How does a binder grip a surface that is mostly charged side chains and exposed backbone, both already well served by water? That is the problem at this acidic patch of loops and strands on an SRPBCC family protein from Actinomycetota.

Target sequence: MRSPEAGSHRIRAPMGPISAEIEIDAPRERVFAFLADLAARPSFTDHFLTGFHLTRIESAGVGAGARFRAKGPLRSVWQDTCITSLEEPFRIVEAGRGGRGNRIPNHTVWELKEASGGLTTVRVAYWTQPRPGDRGLELFSLGSVWQARGWRQALRRLRDELESDEALPERIAVAGGNRYATGIP

Starting nanobody: EVQLVESGGGLVQAGGSLRLSCAASGRTLSLYDIGWFRQAPGKERTFVARIKLSNGITYYADSVKGRFTISRDNAKNTVYLQMNSLKPEDTAIYYCAAAGKRGNPRDYDYWGQGTQVTVSS

The two are predicted to dock like this:
């Protein structure tokens, strides 16, 4: 019999997934292009993901990356993300790390499906993989209920942005050189 | 109030093309989405394509992407559905419909009489 307790102590167990979905009156390809560009991400996430900045020159596509503070019930936690897979026009996969020492993996998956009337169903799923010793910190910092509320609100803001007849919001500037040069945390 | 009249249906061979027209009349048409729906015998009406008249953005059902193109002529208040590479499963009555700008584009308040499209193999 293998030692489940020893294996369990070393196996990262997911916290989540937290998922939310919404129908948006926008063509699926337009929604995909907007989500795949991290420079536009703060426009609908900055209520709970603050200090959002690009970590690479390319803001869109596989390899694009960003760093931000995720708000929790008691404190905010630094996290990063990187787009690791694109299946245009229906799926975006992101992965990153966060918490103290960037020890806690995080994951985000976007799924886009055709809905009735040509609308787009947008689903986001988010989870982390803390080690057993990090699970308490994760609960205090990012609480699954708090993150679910953040993502539901993000989807409503995304819908408002994409259904607007006005120009798309300004994208955040790429400041990677400044960050590397100044060491801003 | 909006009135919609379809035309351009007919019989066409598989692989062929047809262009449907939807002549729209009414006040403030630019505030409406104009769309095409179709209903095959014994089946529910399904979405085909629509265009948002305020900004020109187009939407397509997955089953028709790459084959059908919706467009408009604002001077004539007419919306067109260009149907290429037609298949027998495209056989249906095609309806033009209009939905107001309220936040629910699934609520089509105005419908045309329909035009038959038949695609023979």
């Amino acid at each position: 019999m293998r030692s489940p307790e020893a294996g369990s102590h070393r196996i990262r167990a997911p916290m989540g997934p937290i998922s939310a979905e919404i129908e948006i009156d926008a063509p699926r390809e337009r929604v995909f292009a907007f989500l795949a560009d991290l420079a536009a991400r703060p426009s609908f996430t900055d209520h709970f993901l603050t200090g959002f900045h690009l970590t690479r020159i390319e803001s869109a596509g596989v390899g694009a990356g960003a760093r931000f503070r995720a708000k929790g019930p008691l404190r905010s936690v630094w996290q990063d993300t990187c787009i690791t897979s694109l299946e245009e026009p229906f799926r975006i996969v992101e992965a990153g790390r966060g918490g103290r020492g960037n020890r806690i993996p995080n994951h985000t998956v976007w799924e886009l499906k055709e809905a009735s009337g040509g609308l787009t169903t947008v689903r986001v799923a988010y989870w982390t993989q803390p080690r057993p010793g990090d699970r308490g910190l994760e609960l205090f910092s990012l609480g699954s209920v708090w993150q679910a509320r953040g993502w539901r609100q993000a989807l409503r803001r995304l819908r408002d942005e994409l259904e607007s007849d006005e120009a798309l919001p300004e994208r955040i500037a790429v400041a990677g050189g400044n960050r590397y040069a100044t060491g801003i945390p | 109030e909006v009135q919609l009249v379809e035309s351009g249906g007919g019989l066409v061979q598989a692989g062929g093309s047809l262009r449907l027209s939807c002549a729209a009349s009414g006040r403030t048409l630019s505030l409406y989405d104009i769309g095409w729906f179709r209903q095959a015998p014994g089946k529910e009406r399904t979405f085909v394509a629509r265009i948002k008249l305020s900004n020109g953005i187009t939407y397509y059902a997955d089953s028709v992407k790459g084959r059908f193109t919706i467009s408009r002529d604002n001077a004539k208040n007419t919306v067109y559905l260009q149907m290429n590479s037609l298949k027998p499963e495209d056989t249906a009555i095609y309806y033009c419909a209009a939905a107001g700008k309220r936040g629910n584009p699934r609520d089509y308040d105005y419908w045309g009489q329909g035009t038959q499209v038949t695609v023979s193999s």

All structures here are predicted, and every outcome is computed from them rather than measured. Numbering is sequential along each chain. Each nanobody mutant is compared with the parent, the best design so far.

## Mutant 1

Binder Ser54 and Asn55, in CDR2, hydrogen-bond to target Asp165, while binder Gly100 makes no steady contact. What does Ser54Lys + Asn55Leu + Gly100Asn do?

It scores above the starting design and becomes the parent. Lys54 and Leu55 rest against target Asp165, which gains a salt bridge to binder Arg102. More positive charge near this acid may help, but no substitution is tested alone.

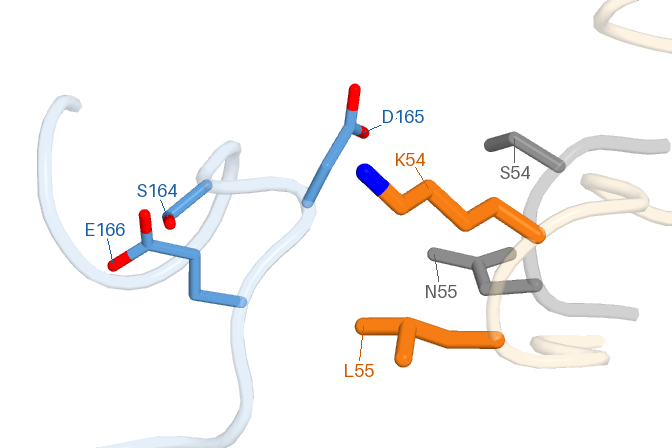
Asn55Leu and Ser54Lys, with old side chains gray, new ones orange, and target Ser164, Asp165 and Glu166 blue. Here and below, any dashes link polar atoms that lie close in one sampled model; some don't hold up in repeat predictions, and the text doesn't count them.

## Mutant 2

Binder Tyr59 hydrogen-bonds to target Asp25 and covers Asp25, Ala26, Pro27 and Gly118. Binder Pro105 touches target Asp25 and Leu119, while binder Leu31 and Tyr108 lack steady contacts. How does Leu31Ile + Tyr59Phe + Pro105Val + Tyr108Met fare?

It outperforms the parent in silico and is kept. Phe59 still covers target residues 25 to 27, Val105 only grazes the surface, and binder Arg106 gains hydrogen bonds to target Ser116. The tyrosine hydroxyl appears dispensable, though the gain belongs to the whole set.

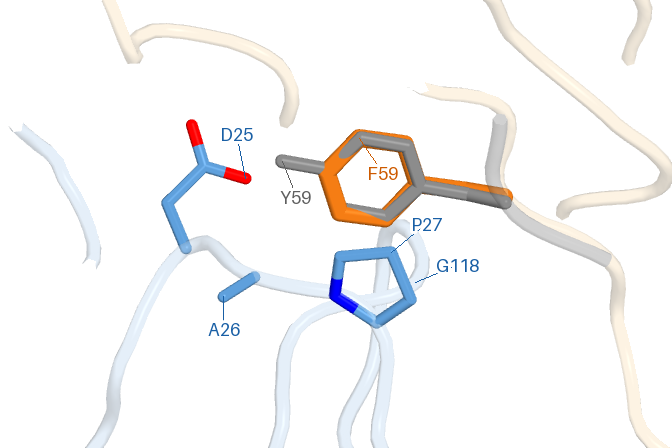
Tyr59Phe beside target Asp25, Ala26, Pro27 and Gly118.

## Mutant 3

With binder Phe59 on that loop and Val105 brushing target Gly117 and Leu119, what follows from Phe59Ile + Val105Trp?

The mutant scores far below the parent. Ile59 loses target Asp25, while Trp105 meets target Asp25, Ser116, Gly117 and Leu119. Either the flat ring at 59 is missed or tryptophan may be too bulky.

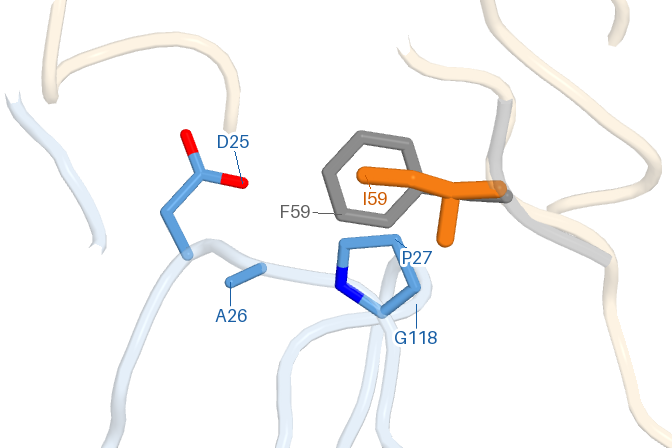
Phe59Ile with target Asp25, Ala26, Pro27 and Gly118.

## Mutant 4

In the binder's CDR3, Arg102 engages target Glu163 and Asp165, and Arg106 engages target Glu23 and Ser116. What is the effect of Arg102Phe + Arg106Ser?

It is expected to reduce affinity sharply. Phe102 skims target Gly117 and Leu119, and Ser106 has no lasting partner. Losing salt bridges to an acidic surface is the likely cost.

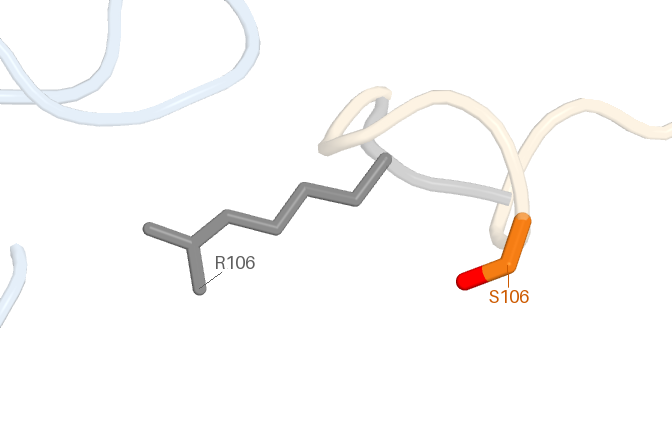
Arg106Ser, with the parent laid onto the mutant's pose.

## Mutant 5

Binder Lys54 and Leu55 lie against target Asp165, and binder Ile34 makes no steady contact. What happens with Ile34Met + Lys54Ser + Leu55Asn?

It scores about level with the parent, which stays. The pose shifts, Asn55 hydrogen-bonds to target Asp165 again, and Ser54 just reaches it. Restoring the original pair costs little here, suggesting that neither Lys54 nor Leu55 is essential.

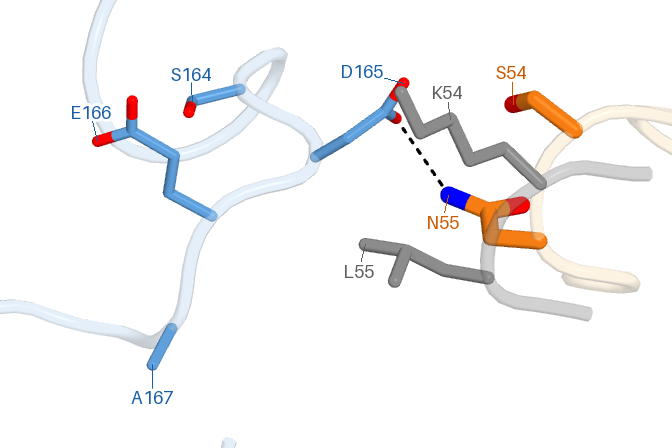
Leu55Asn and Lys54Ser near target Ser164, Asp165, Glu166 and Ala167.

## Mutant 6

Binder Arg50 forms a salt bridge with target Asp25 and hydrogen-bonds to the target's Gly117 backbone. Binder Leu55 touches target Asp165, and binder Arg106 holds target Glu23 and Ser116. Where does Arg50Pro + Leu55Ile + Arg106Gly land?

Far below the parent, with no reliable bound arrangement to inspect. Removing both arginines plausibly strips away anchors, and proline may also distort the binder's strand.

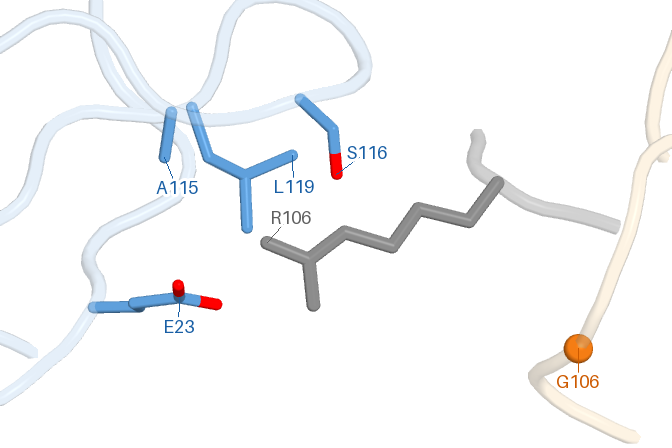
Arg106Gly laid onto the parent's pose, with target Glu23, Ala115, Ser116 and Leu119.

## Mutant 7

Binder Leu29, in CDR1, has no steady contact, and Thr58 only grazes target Pro27. What comes of Leu29Ser + Thr58Tyr?

The pair is expected to enhance affinity and is carried forward. Tyr58 remains marginal and Ser29 unengaged. Binder Arg106 settles against target Leu119, while binder Arg102 lets go of target Glu163 and Asp165. These contacts do not clearly explain the gain.

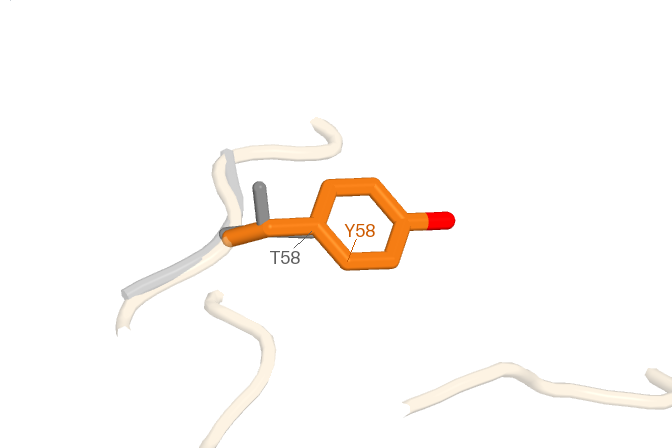
Thr58Tyr in the binder.

## Mutant 8

Binder Arg50 still holds target Asp25 and Gly117, with binder Leu55 against target Asp165. How does Arg50His + Leu55Ile compare?

It underperforms heavily in silico, and its placement is uncertain. Histidine is shorter than arginine and mostly neutral, so it probably cannot sustain the salt bridge. However, both mutants lacking Arg50 also carry Ile55, which may share the blame.

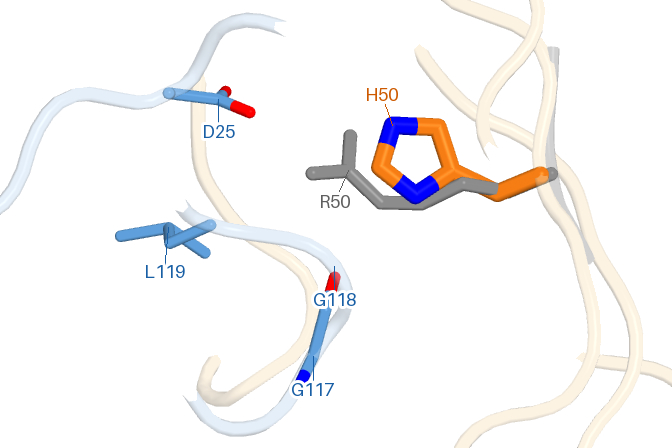
Arg50His laid onto the parent's pose, with target Asp25, Gly117, Gly118 and Leu119.

## Mutant 9

Binder Leu55 meets target Asp165, while binder Tyr58 brushes target Pro27 and binder Phe59 covers that loop. What about Leu55Phe + Tyr58Trp + Phe59Gln?

Predicted affinity drops steeply, and no dependable pose emerges. Flexible, polar glutamine may be a poor substitute for the ring, though the larger residues at 55 and 58 could also interfere.

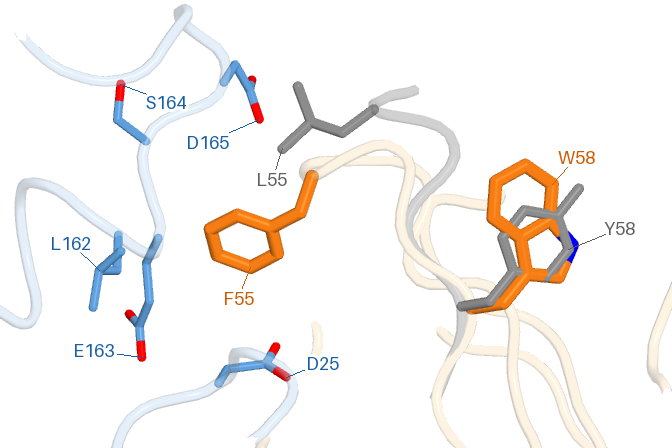
Leu55Phe and Tyr58Trp laid onto the parent's pose, with target Asp25 and Leu162 to Asp165.

## Mutant 10

In the binder, Ser29 is unengaged, Leu55 and Phe59 lie on their target loops, and Val105 skims target Asp25, Gly117 and Leu119. What does Ser29Phe + Leu55Asn + Phe59Tyr + Val105Leu bring?

It scores far below the parent. Asn55 and Tyr59 regain their original hydrogen bonds, but the pose shifts, Leu105 loses contact, and binder Arg106 leaves target Ser116 and Leu119. The loosened CDR3 may outweigh the restored bonds.

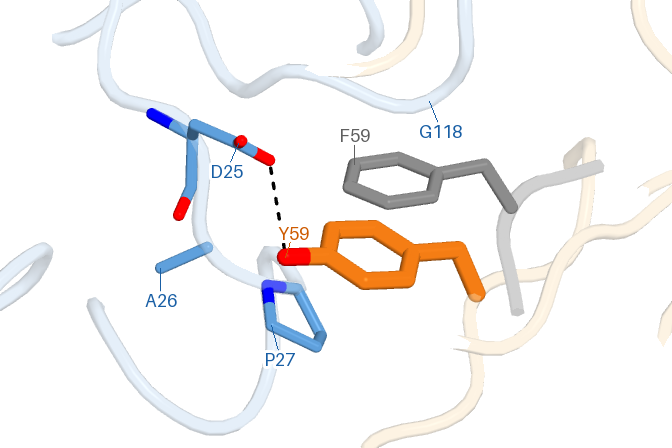
Phe59Tyr beside target Asp25, Ala26, Pro27 and Gly118.

## Mutant 11

Binder Ile57 rests on target Pro27 and Arg30, and binder Arg106 spans target Glu23, Ser116 and Leu119. How does the site respond to Ile57Asp + Arg106Asp?

A large loss of affinity is expected. Asp57 gains a salt bridge to target Arg30, while Asp106 hydrogen-bonds to target Ser116 but loses Glu23 and Leu119. Reversing the charge near an acid probably costs more than the new pairing returns.

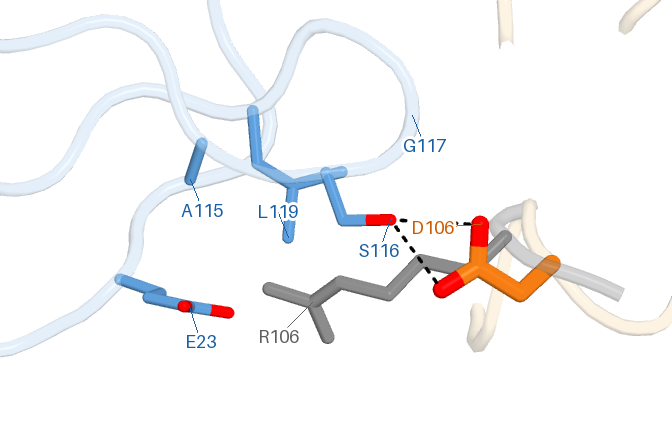
Arg106Asp with target Glu23, Ser116 and Leu119.

## Mutant 12

Binder Leu55 touches target Asp165, which binder Lys101 just reaches, and binder Phe59 covers target Asp25 to Pro27 and Gly118. What results from Leu55Gln + Phe59Trp + Lys101Arg?

The mutant underperforms the parent in silico. Gln55 and Trp59 hydrogen-bond to the target backbone at Ser164 and Gly118 respectively, and binder Arg101 is unengaged. Trp59 loses target Asp25 and binder Arg106 loses target Ser116, so the larger ring may fit less well.

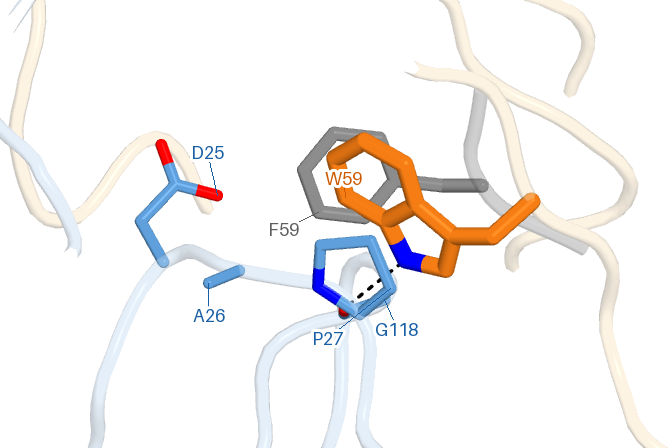
Phe59Trp with target Asp25, Ala26, Pro27 and Gly118.

## Mutant 13

Binder Leu55 and Phe59 sit against target Asp165 and the Asp25 loop. How does Leu55Glu + Phe59Asn do?

It falls far below the parent and cannot be placed reliably. Glutamate may repel target Asp165, and asparagine probably offers the loop too little surface.

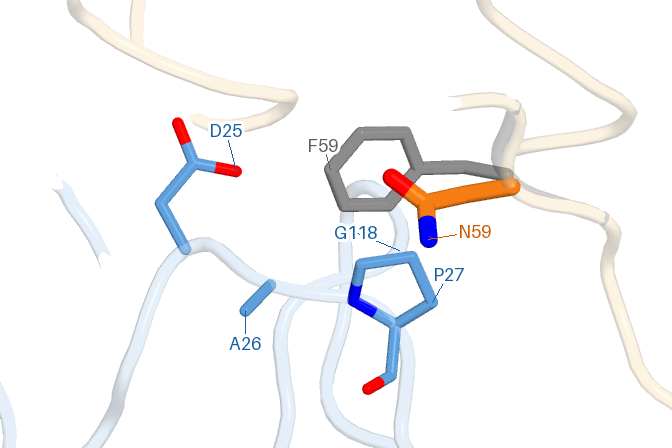
Phe59Asn laid onto the parent's pose, with target Asp25, Ala26, Pro27 and Gly118.

## Mutant 14

Binder Ser29 has no steady partner, Leu55 and Phe59 meet the target's Asp165 and Asp25 loops, and binder Val105 touches only lightly. What follows from Ser29Leu + Leu55Asn + Phe59Tyr + Val105Ile?

It is expected to reduce affinity greatly. Tyr59 hydrogen-bonds to target Asp25, which binder Ile105 grazes, while binder Leu29 and Asn55 are unengaged. Binder Arg106 again loses target Serine 116, a possible cause that cannot be traced to one substitution.

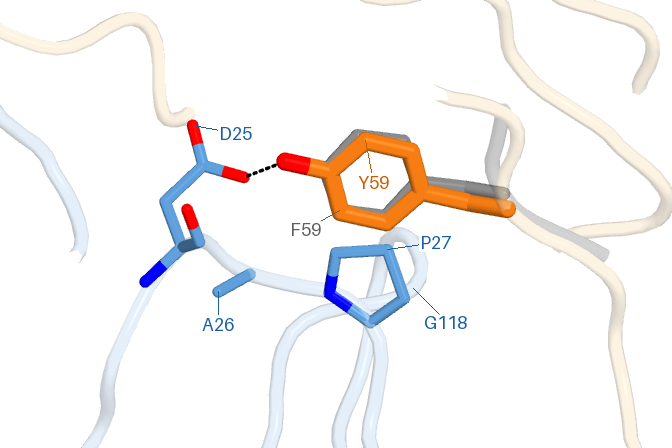
Phe59Tyr near target Asp25, Ala26, Pro27 and Gly118.

## Mutant 15

With binder Leu55 and Phe59 on those same loops and Arg106 holding target Glu23, Ser116 and Leu119, where does Leu55Asn + Phe59Tyr + Arg106Asp stand?

It scores far below the parent. Tyr59 hydrogen-bonds to target Asp25, binder Asn55 brushes target Asp165, and binder Asp106 retains only target Ser116. Charge reversal is again the likely, though unisolated, cause.

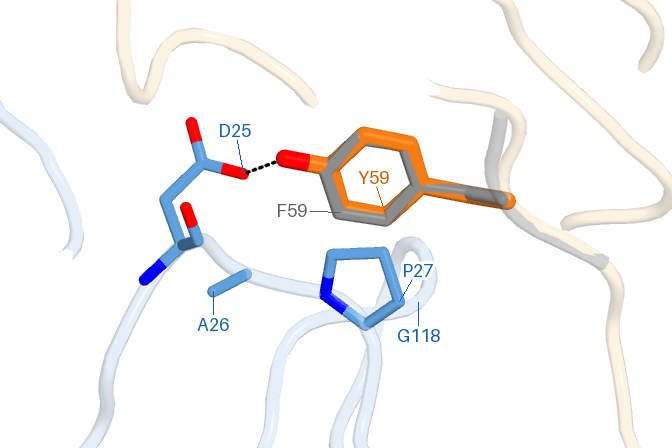
Phe59Tyr with target Asp25, Ala26, Pro27 and Gly118.

## What the target wants

Mutant 7 is the overall best, scoring far above the start. It carries Leu29Ser + Leu31Ile + Ser54Lys + Asn55Leu + Thr58Tyr + Tyr59Phe + Gly100Asn + Pro105Val + Tyr108Met.

Final sequence: EVQLVESGGGLVQAGGSLRLSCAASGRTSSIYDIGWFRQAPGKERTFVARIKLKLGIYFYADSVKGRFTISRDNAKNTVYLQMNSLKPEDTAIYYCAAANKRGNVRDMDYWGQGTQVTVSS

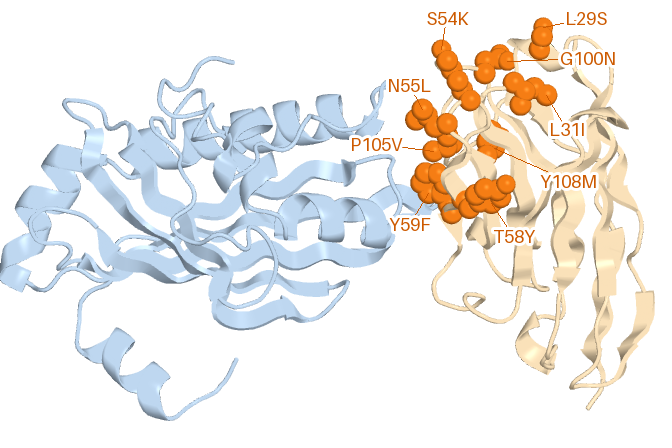
The final complex, with the target pale blue, the binder pale orange, and side chains that differ from the start as orange spheres.

The predictions favor long, positive binder side chains facing the target's acids: Arg50 and Lys52 at target Asp25, and Arg106 at target Glu23, where it also reaches Ser116 and Leu119. Binder Asp62 and Lys65 pair with target Arg28 and Glu29, and binder Phe47 covers target Gly117 and Gly118, though these, like binder Lys52, are never varied.

They also favor nonpolar cover over target Pro27, from binder Ile57 and Phe59, and a modest side chain such as valine at binder position 105. Binder positions 54 and 55 appear more tolerant, accepting lysine with leucine or serine with asparagine.

The predictions disfavor removing binder Arg50 or Arg106, placing acids at 55 or 106, and giving up the aromatic ring at 59. Because substitutions always come in groups, each preference is an inference, but added hydrogen bonds repeatedly fail to rescue mutants in which Arg106 loses its contacts.